The target was a VRR-NUC domain-containing protein from Acetobacter.

Target sequence: MSQHEEDRLHTFIWKAMQFMLPDDAVAWSNENRQCGPREGFRRKQRGCVPGVPDMVVNWKGRPLYIEIKTPKGTVSKVQRDMHKRLKAAGAAVAICRSLEDVVYFLETHDVPLKGAVMA

Starting antibody Fv, numbered sequentially along each chain: VH: QVQLVQSGAEVKKPGSSVKVSCKASGGSTDDITISWVRQAPGQGLEYLGWINIDEGVTKYNEKFKGRVTITADKSTSTAYMELSSLRSEDTAVYYCARHEWEDDSPRFFIAYWGQGTMVTVSS VL: DVVMTQSPLSLPVTLGQPASISCRSSQSHVLSSAVTYRYWFQQRPGQSPRRLIYKDSNRSSGVPDRFSGSGSGTDFTLKISRVEAEDVGVYYCMQEYNTRYTFGQGTKLEIK

All structures and effects described here came from comparing computed predictions, not from measurement.

The first mutant combined heavy-chain Pro106 to Val with light-chain Ser33 to Gly, and it scored below the starting design. In CDR-H3, Pro106 had rested against target Cys96, Asp101 and Phe105, while Ser33 in CDR-L1 had only grazed the target. The mutant could not be placed reliably, but both substitutions may have loosened their loops.

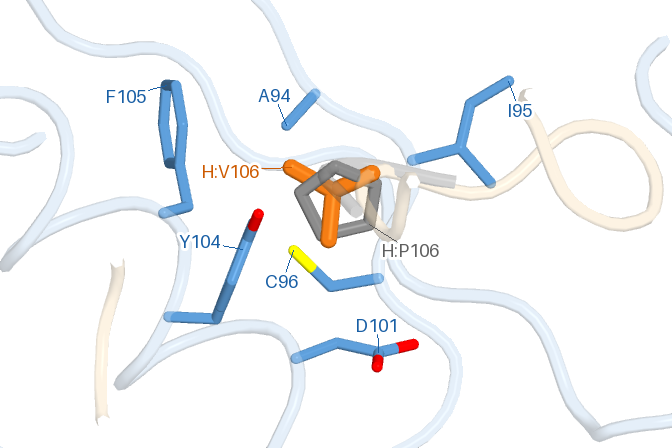
Heavy-chain Pro106 to Val, with the old side chain in gray, the new one in orange, and target residues including Cys96, Asp101 and Phe105 in blue. Here and below, any dashes link polar atoms that lie close in one sampled model; some don't hold up in repeat predictions, and the text doesn't count them.

Heavy-chain Phe108 to Arg was predicted to stabilize the complex, and this mutant became the running best. Phe108 had packed against target Tyr104 and Thr108, whereas arginine only brushed Tyr104. The antibody shifted, losing salt bridges to target Arg62 and Asp101 but bringing CDR-L1 against target Leu99 and Val117. The benefit probably came from this repositioning.

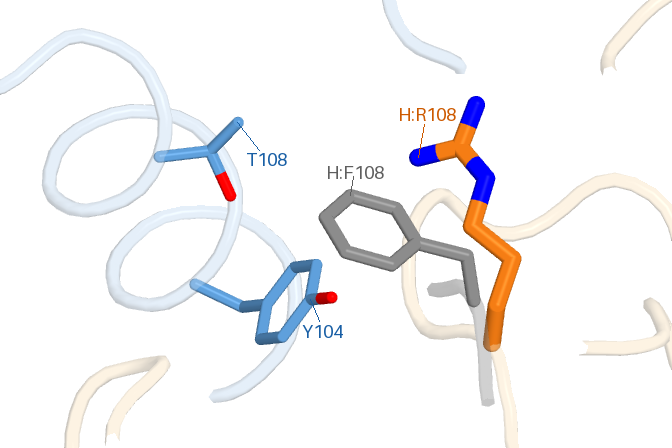
Heavy-chain Phe108 to Arg beside target Tyr104 and Thr108.

Heavy-chain Asp104 to Trp together with heavy-chain Arg108 to Trp was computed to be strongly unfavorable. Asp104 had lain against target Ile95 and formed a salt bridge with target Arg97. Two bulky rings may have crowded CDR-H3, although the modelled arrangement was too uncertain to show this.

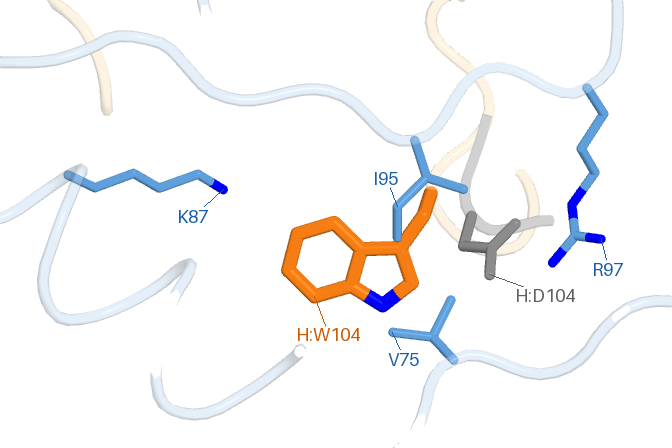
Heavy-chain Asp104 to Trp, overlaid on the earlier design's pose, near target Ile95 and Arg97.

Pairing heavy-chain Arg107 to Trp with light-chain Glu96 to Ile was predicted to be harmful. Tryptophan kept the contact with target Tyr104 and hydrogen-bonded to target Asp101, while isoleucine, like the glutamate, hardly reached Tyr104. The cost seemed to lie elsewhere, as the antibody moved and CDR-L1 lost packing against target Leu99 and Val117.

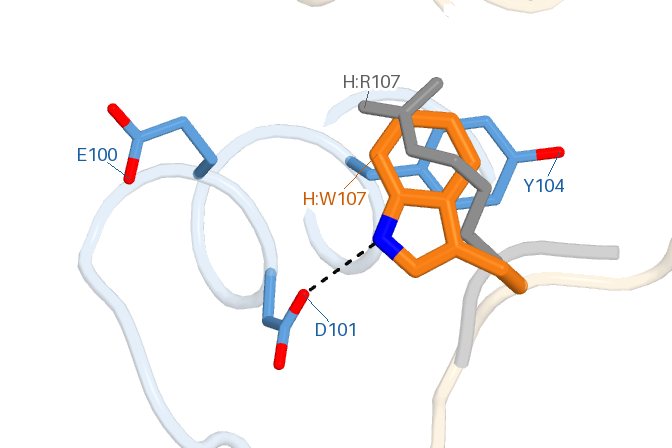
Heavy-chain Arg107 to Trp with target Glu100, Asp101 and Tyr104.

Light-chain Ser33 to Tyr scored above the running best and was carried forward. Serine had packed only against target Leu99, but the aromatic ring also reached target Phe12 and Glu100. Neighboring CDR-L1 residues gained contacts with target Met118 and Ala119, suggesting that covering this largely nonpolar patch helped seat the whole loop.

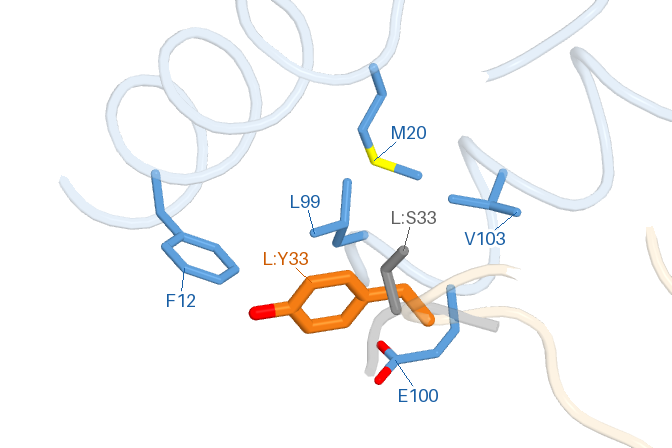
Light-chain Ser33 to Tyr among target Phe12, Leu99 and Glu100.

Heavy-chain Pro106 to Ala, made with light-chain Ser32 to Asp, was predicted to destabilize the complex greatly. Alanine traded the proline's packing against target Asp101 and Tyr104 for a backbone hydrogen bond to target Ile95. Aspartate lost the serine's hydrogen bonds to target Gly115 and merely skimmed target Val117. Either substitution could have been responsible.

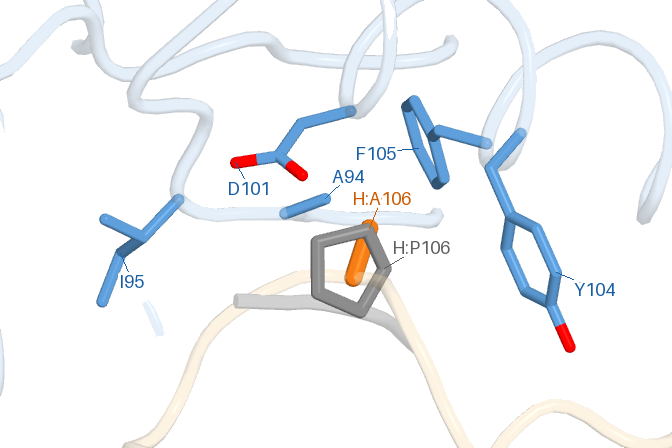
Heavy-chain Pro106 to Ala near target Ile95, Asp101 and Tyr104.

Light-chain Ser32 to Pro was predicted to be harmless, leaving the running best in place. Proline, which has neither a hydroxyl nor a backbone NH, gave up the hydrogen bonds to target Gly115 and packed against that residue instead. Those bonds therefore appeared replaceable.

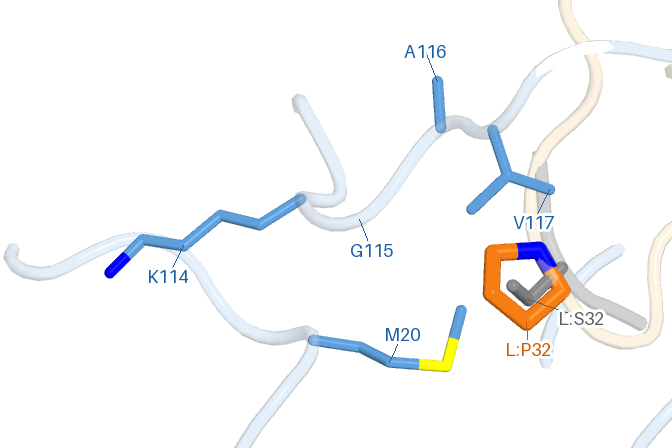
Light-chain Ser32 to Pro beside target Lys114, Gly115 and Ala116.

A mutant carrying heavy-chain Ser105 to His and light-chain Leu31 to Glu scored below the running best. Histidine went beyond the serine's faint contacts, meeting target Arg97 and hydrogen-bonding to target Asp101. Leu31, however, had nestled among target Met20, Glu107, Leu113, Lys114 and Gly115, and glutamate found no lasting contact.

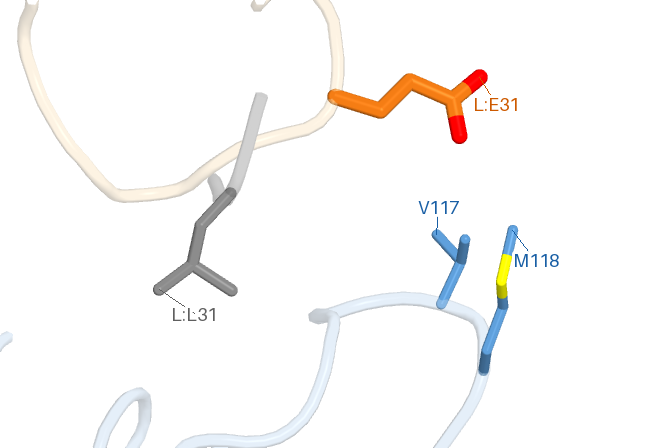
Light-chain Leu31 to Glu near target Val117 and Met118, with the old binder overlaid on the new pose.

Light-chain Leu31 to Asp, on its own, was computed to be unfavorable. Aspartate only grazed the target's C-terminal tail, and neighboring CDR-L1 residues lost contacts there. As with glutamate, a negative charge seemed poorly suited to a site lined by nonpolar side chains and the acidic target Glu107.

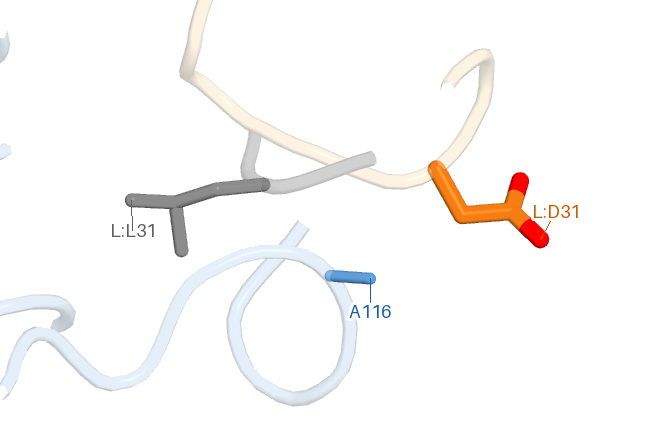
Light-chain Leu31 to Asp near target Ala116, with the old binder overlaid on the new pose.

With heavy-chain Lys59 to Leu and light-chain Asn98 to Tyr, the design scored far below the running best. Lys59 in CDR-H2 had formed a salt bridge with target Asp110 and hydrogen bonds to the target backbone at Glu107 and Thr108, none of which leucine could supply. In CDR-L3, tyrosine packed more broadly than asparagine but lost its hydrogen bond to target Glu107. Removing the lysine was a plausible cause, though it was not tested separately.

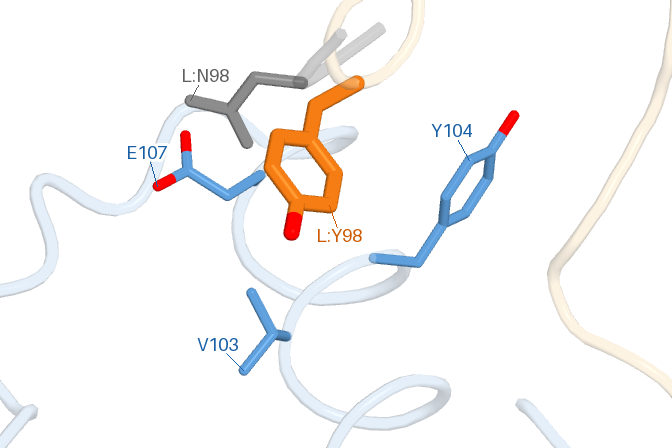
Light-chain Asn98 to Tyr with target Val103, Tyr104 and Glu107.

Heavy-chain Thr33 to Val plus light-chain Ser32 to Pro was predicted to be helpful, and both entered the running best. Proline again lay against target Gly115, while heavy-chain position 33, in CDR-H1, made no persistent target contact before or after. Elsewhere, heavy-chain Pro106 gained target Ala94 and Phe105, and heavy-chain Trp50 replaced heavy-chain Val57 and Lys59 against target Thr108. Because Ser32 to Pro alone had been neutral, the valine probably contributed indirectly, by itself or with the proline.

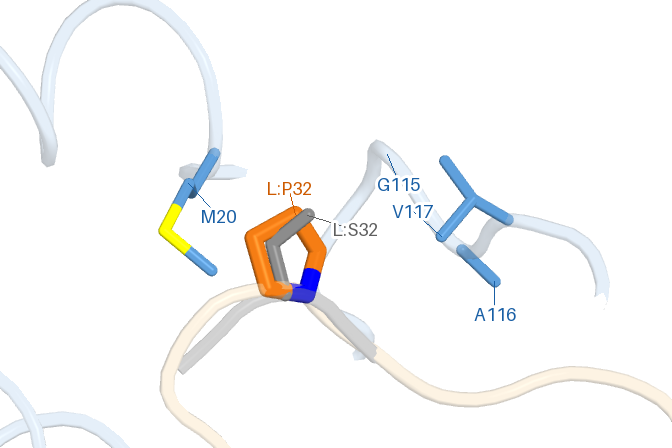
Light-chain Ser32 to Pro near target Met20, Gly115 and Val117.

Heavy-chain Asp104 to Trp combined with light-chain His29 to Met was predicted to destabilize the complex. Tryptophan still touched target Arg97 but lost the salt bridge and the contact with target Ile95. Methionine preserved the histidine's packing against target Val117 and Met118, which made the loss of aspartate the likelier explanation.

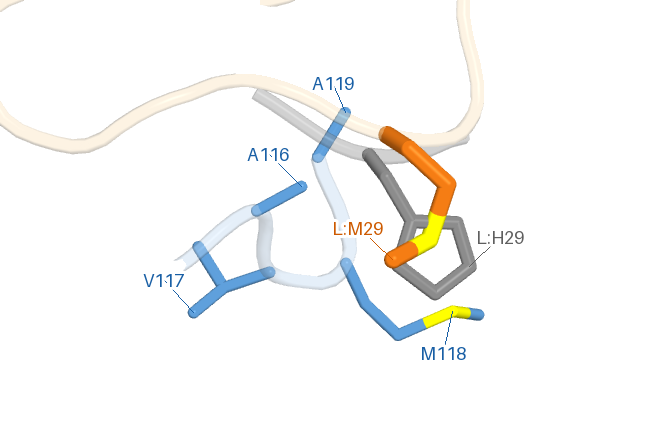
Light-chain His29 to Met beside target Ala116, Val117 and Met118.

The adjacent heavy-chain substitutions Pro106 to Asn and Arg107 to Lys were computed to be highly unfavorable. Lysine retained the arginine's salt bridge to target Asp101, but asparagine lost the proline's packing against target Tyr104 and Phe105. The antibody shifted, and the salt bridge to target Arg97 broke. The proline ring may have been holding CDR-H3 in shape.

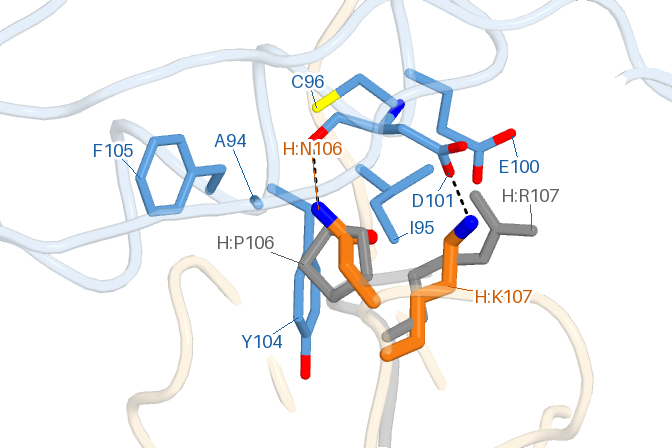
Heavy-chain Pro106 to Asn and Arg107 to Lys with target Asp101, Tyr104 and Phe105.

Light-chain His29 to Tyr scored about level with the running best and was not retained. Both rings packed against target Val117 and Met118, so either appeared to suit this surface.

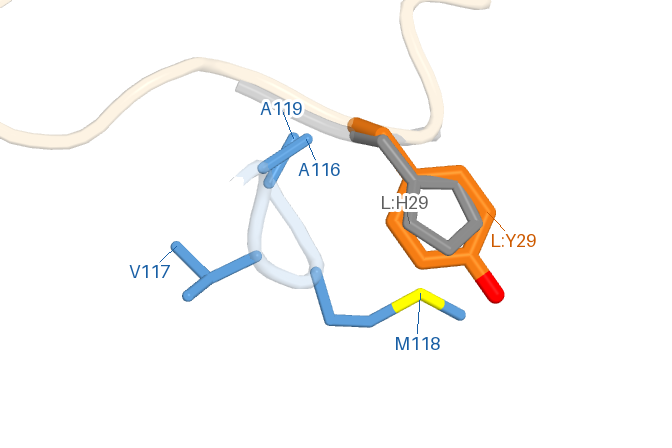
Light-chain His29 to Tyr beside target Val117 and Met118.

Light-chain Ser28 to Phe with light-chain Tyr37 to Ile was computed to be neutral, and the running best stood. Phenylalanine kept the backbone hydrogen bond to target Ala119 and added packing against target Met118. Isoleucine just reached target Tyr104, whereas Tyr37 had made no stable contact. Packing lost by heavy-chain Pro106 and light-chain Leu31 may have offset these gains.

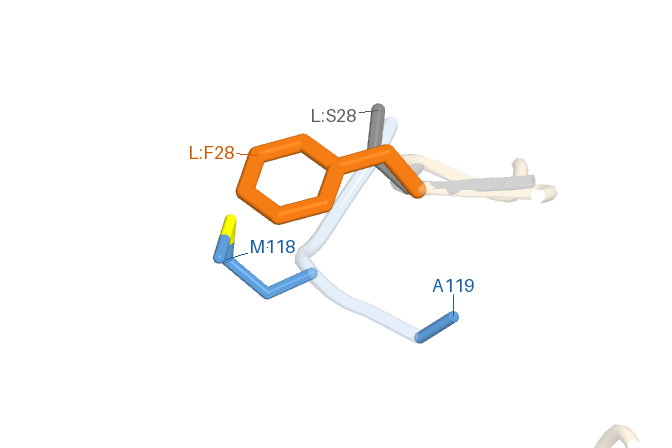
Light-chain Ser28 to Phe near target Met118 and Ala119.

The best design overall carried heavy-chain Thr33 to Val and Phe108 to Arg, with light-chain Ser32 to Pro and Ser33 to Tyr. It scored far above the start, and its interface was predicted with confidence.

Final sequence: VH: QVQLVQSGAEVKKPGSSVKVSCKASGGSTDDIVISWVRQAPGQGLEYLGWINIDEGVTKYNEKFKGRVTITADKSTSTAYMELSSLRSEDTAVYYCARHEWEDDSPRRFIAYWGQGTMVTVSS VL: DVVMTQSPLSLPVTLGQPASISCRSSQSHVLPYAVTYRYWFQQRPGQSPRRLIYKDSNRSSGVPDRFSGSGSGTDFTLKISRVEAEDVGVYYCMQEYNTRYTFGQGTKLEIK

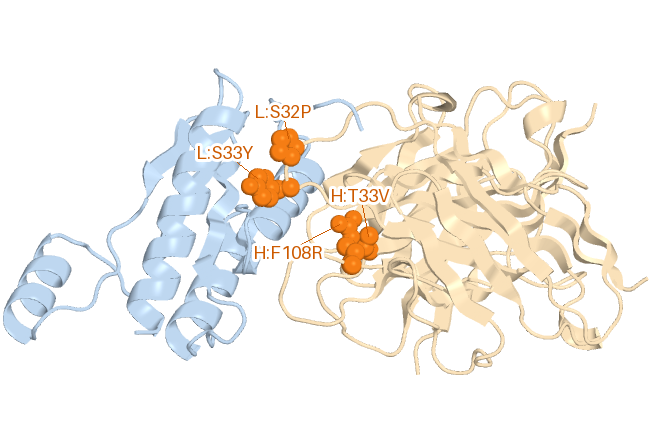
The final complex, with the target in pale blue, the antibody in pale orange and side chains that differ from the start as orange spheres.

Taken together, the predictions favored a binder that engaged both the target helix from Leu99 to His109 and the tail beyond it. Along the helix, they favored heavy-chain Pro106 against target Tyr104 and Phe105, with light-chain Glu96 and Thr99 also meeting Tyr104. Complementary charges surrounded this packing, as heavy-chain Asp104, Arg107 and Lys59 paired with target Arg97, Asp101 and Asp110, respectively, although these residues and Pro106 were only ever changed in double mutants. In the light chain, the preference was for a nonpolar side chain at 31, an aromatic one at 33, and backbone hydrogen bonds from 28 and 30 to the target tail, with some latitude in the side chains at 28, 29 and 32. Heavy-chain Arg108 and Val33 seemed to help indirectly. The predictions disfavored acidic residues at light-chain 31, as well as the combinations that replaced heavy-chain Pro106 or removed the charge from heavy-chain Lys59, Asp104 or Arg107.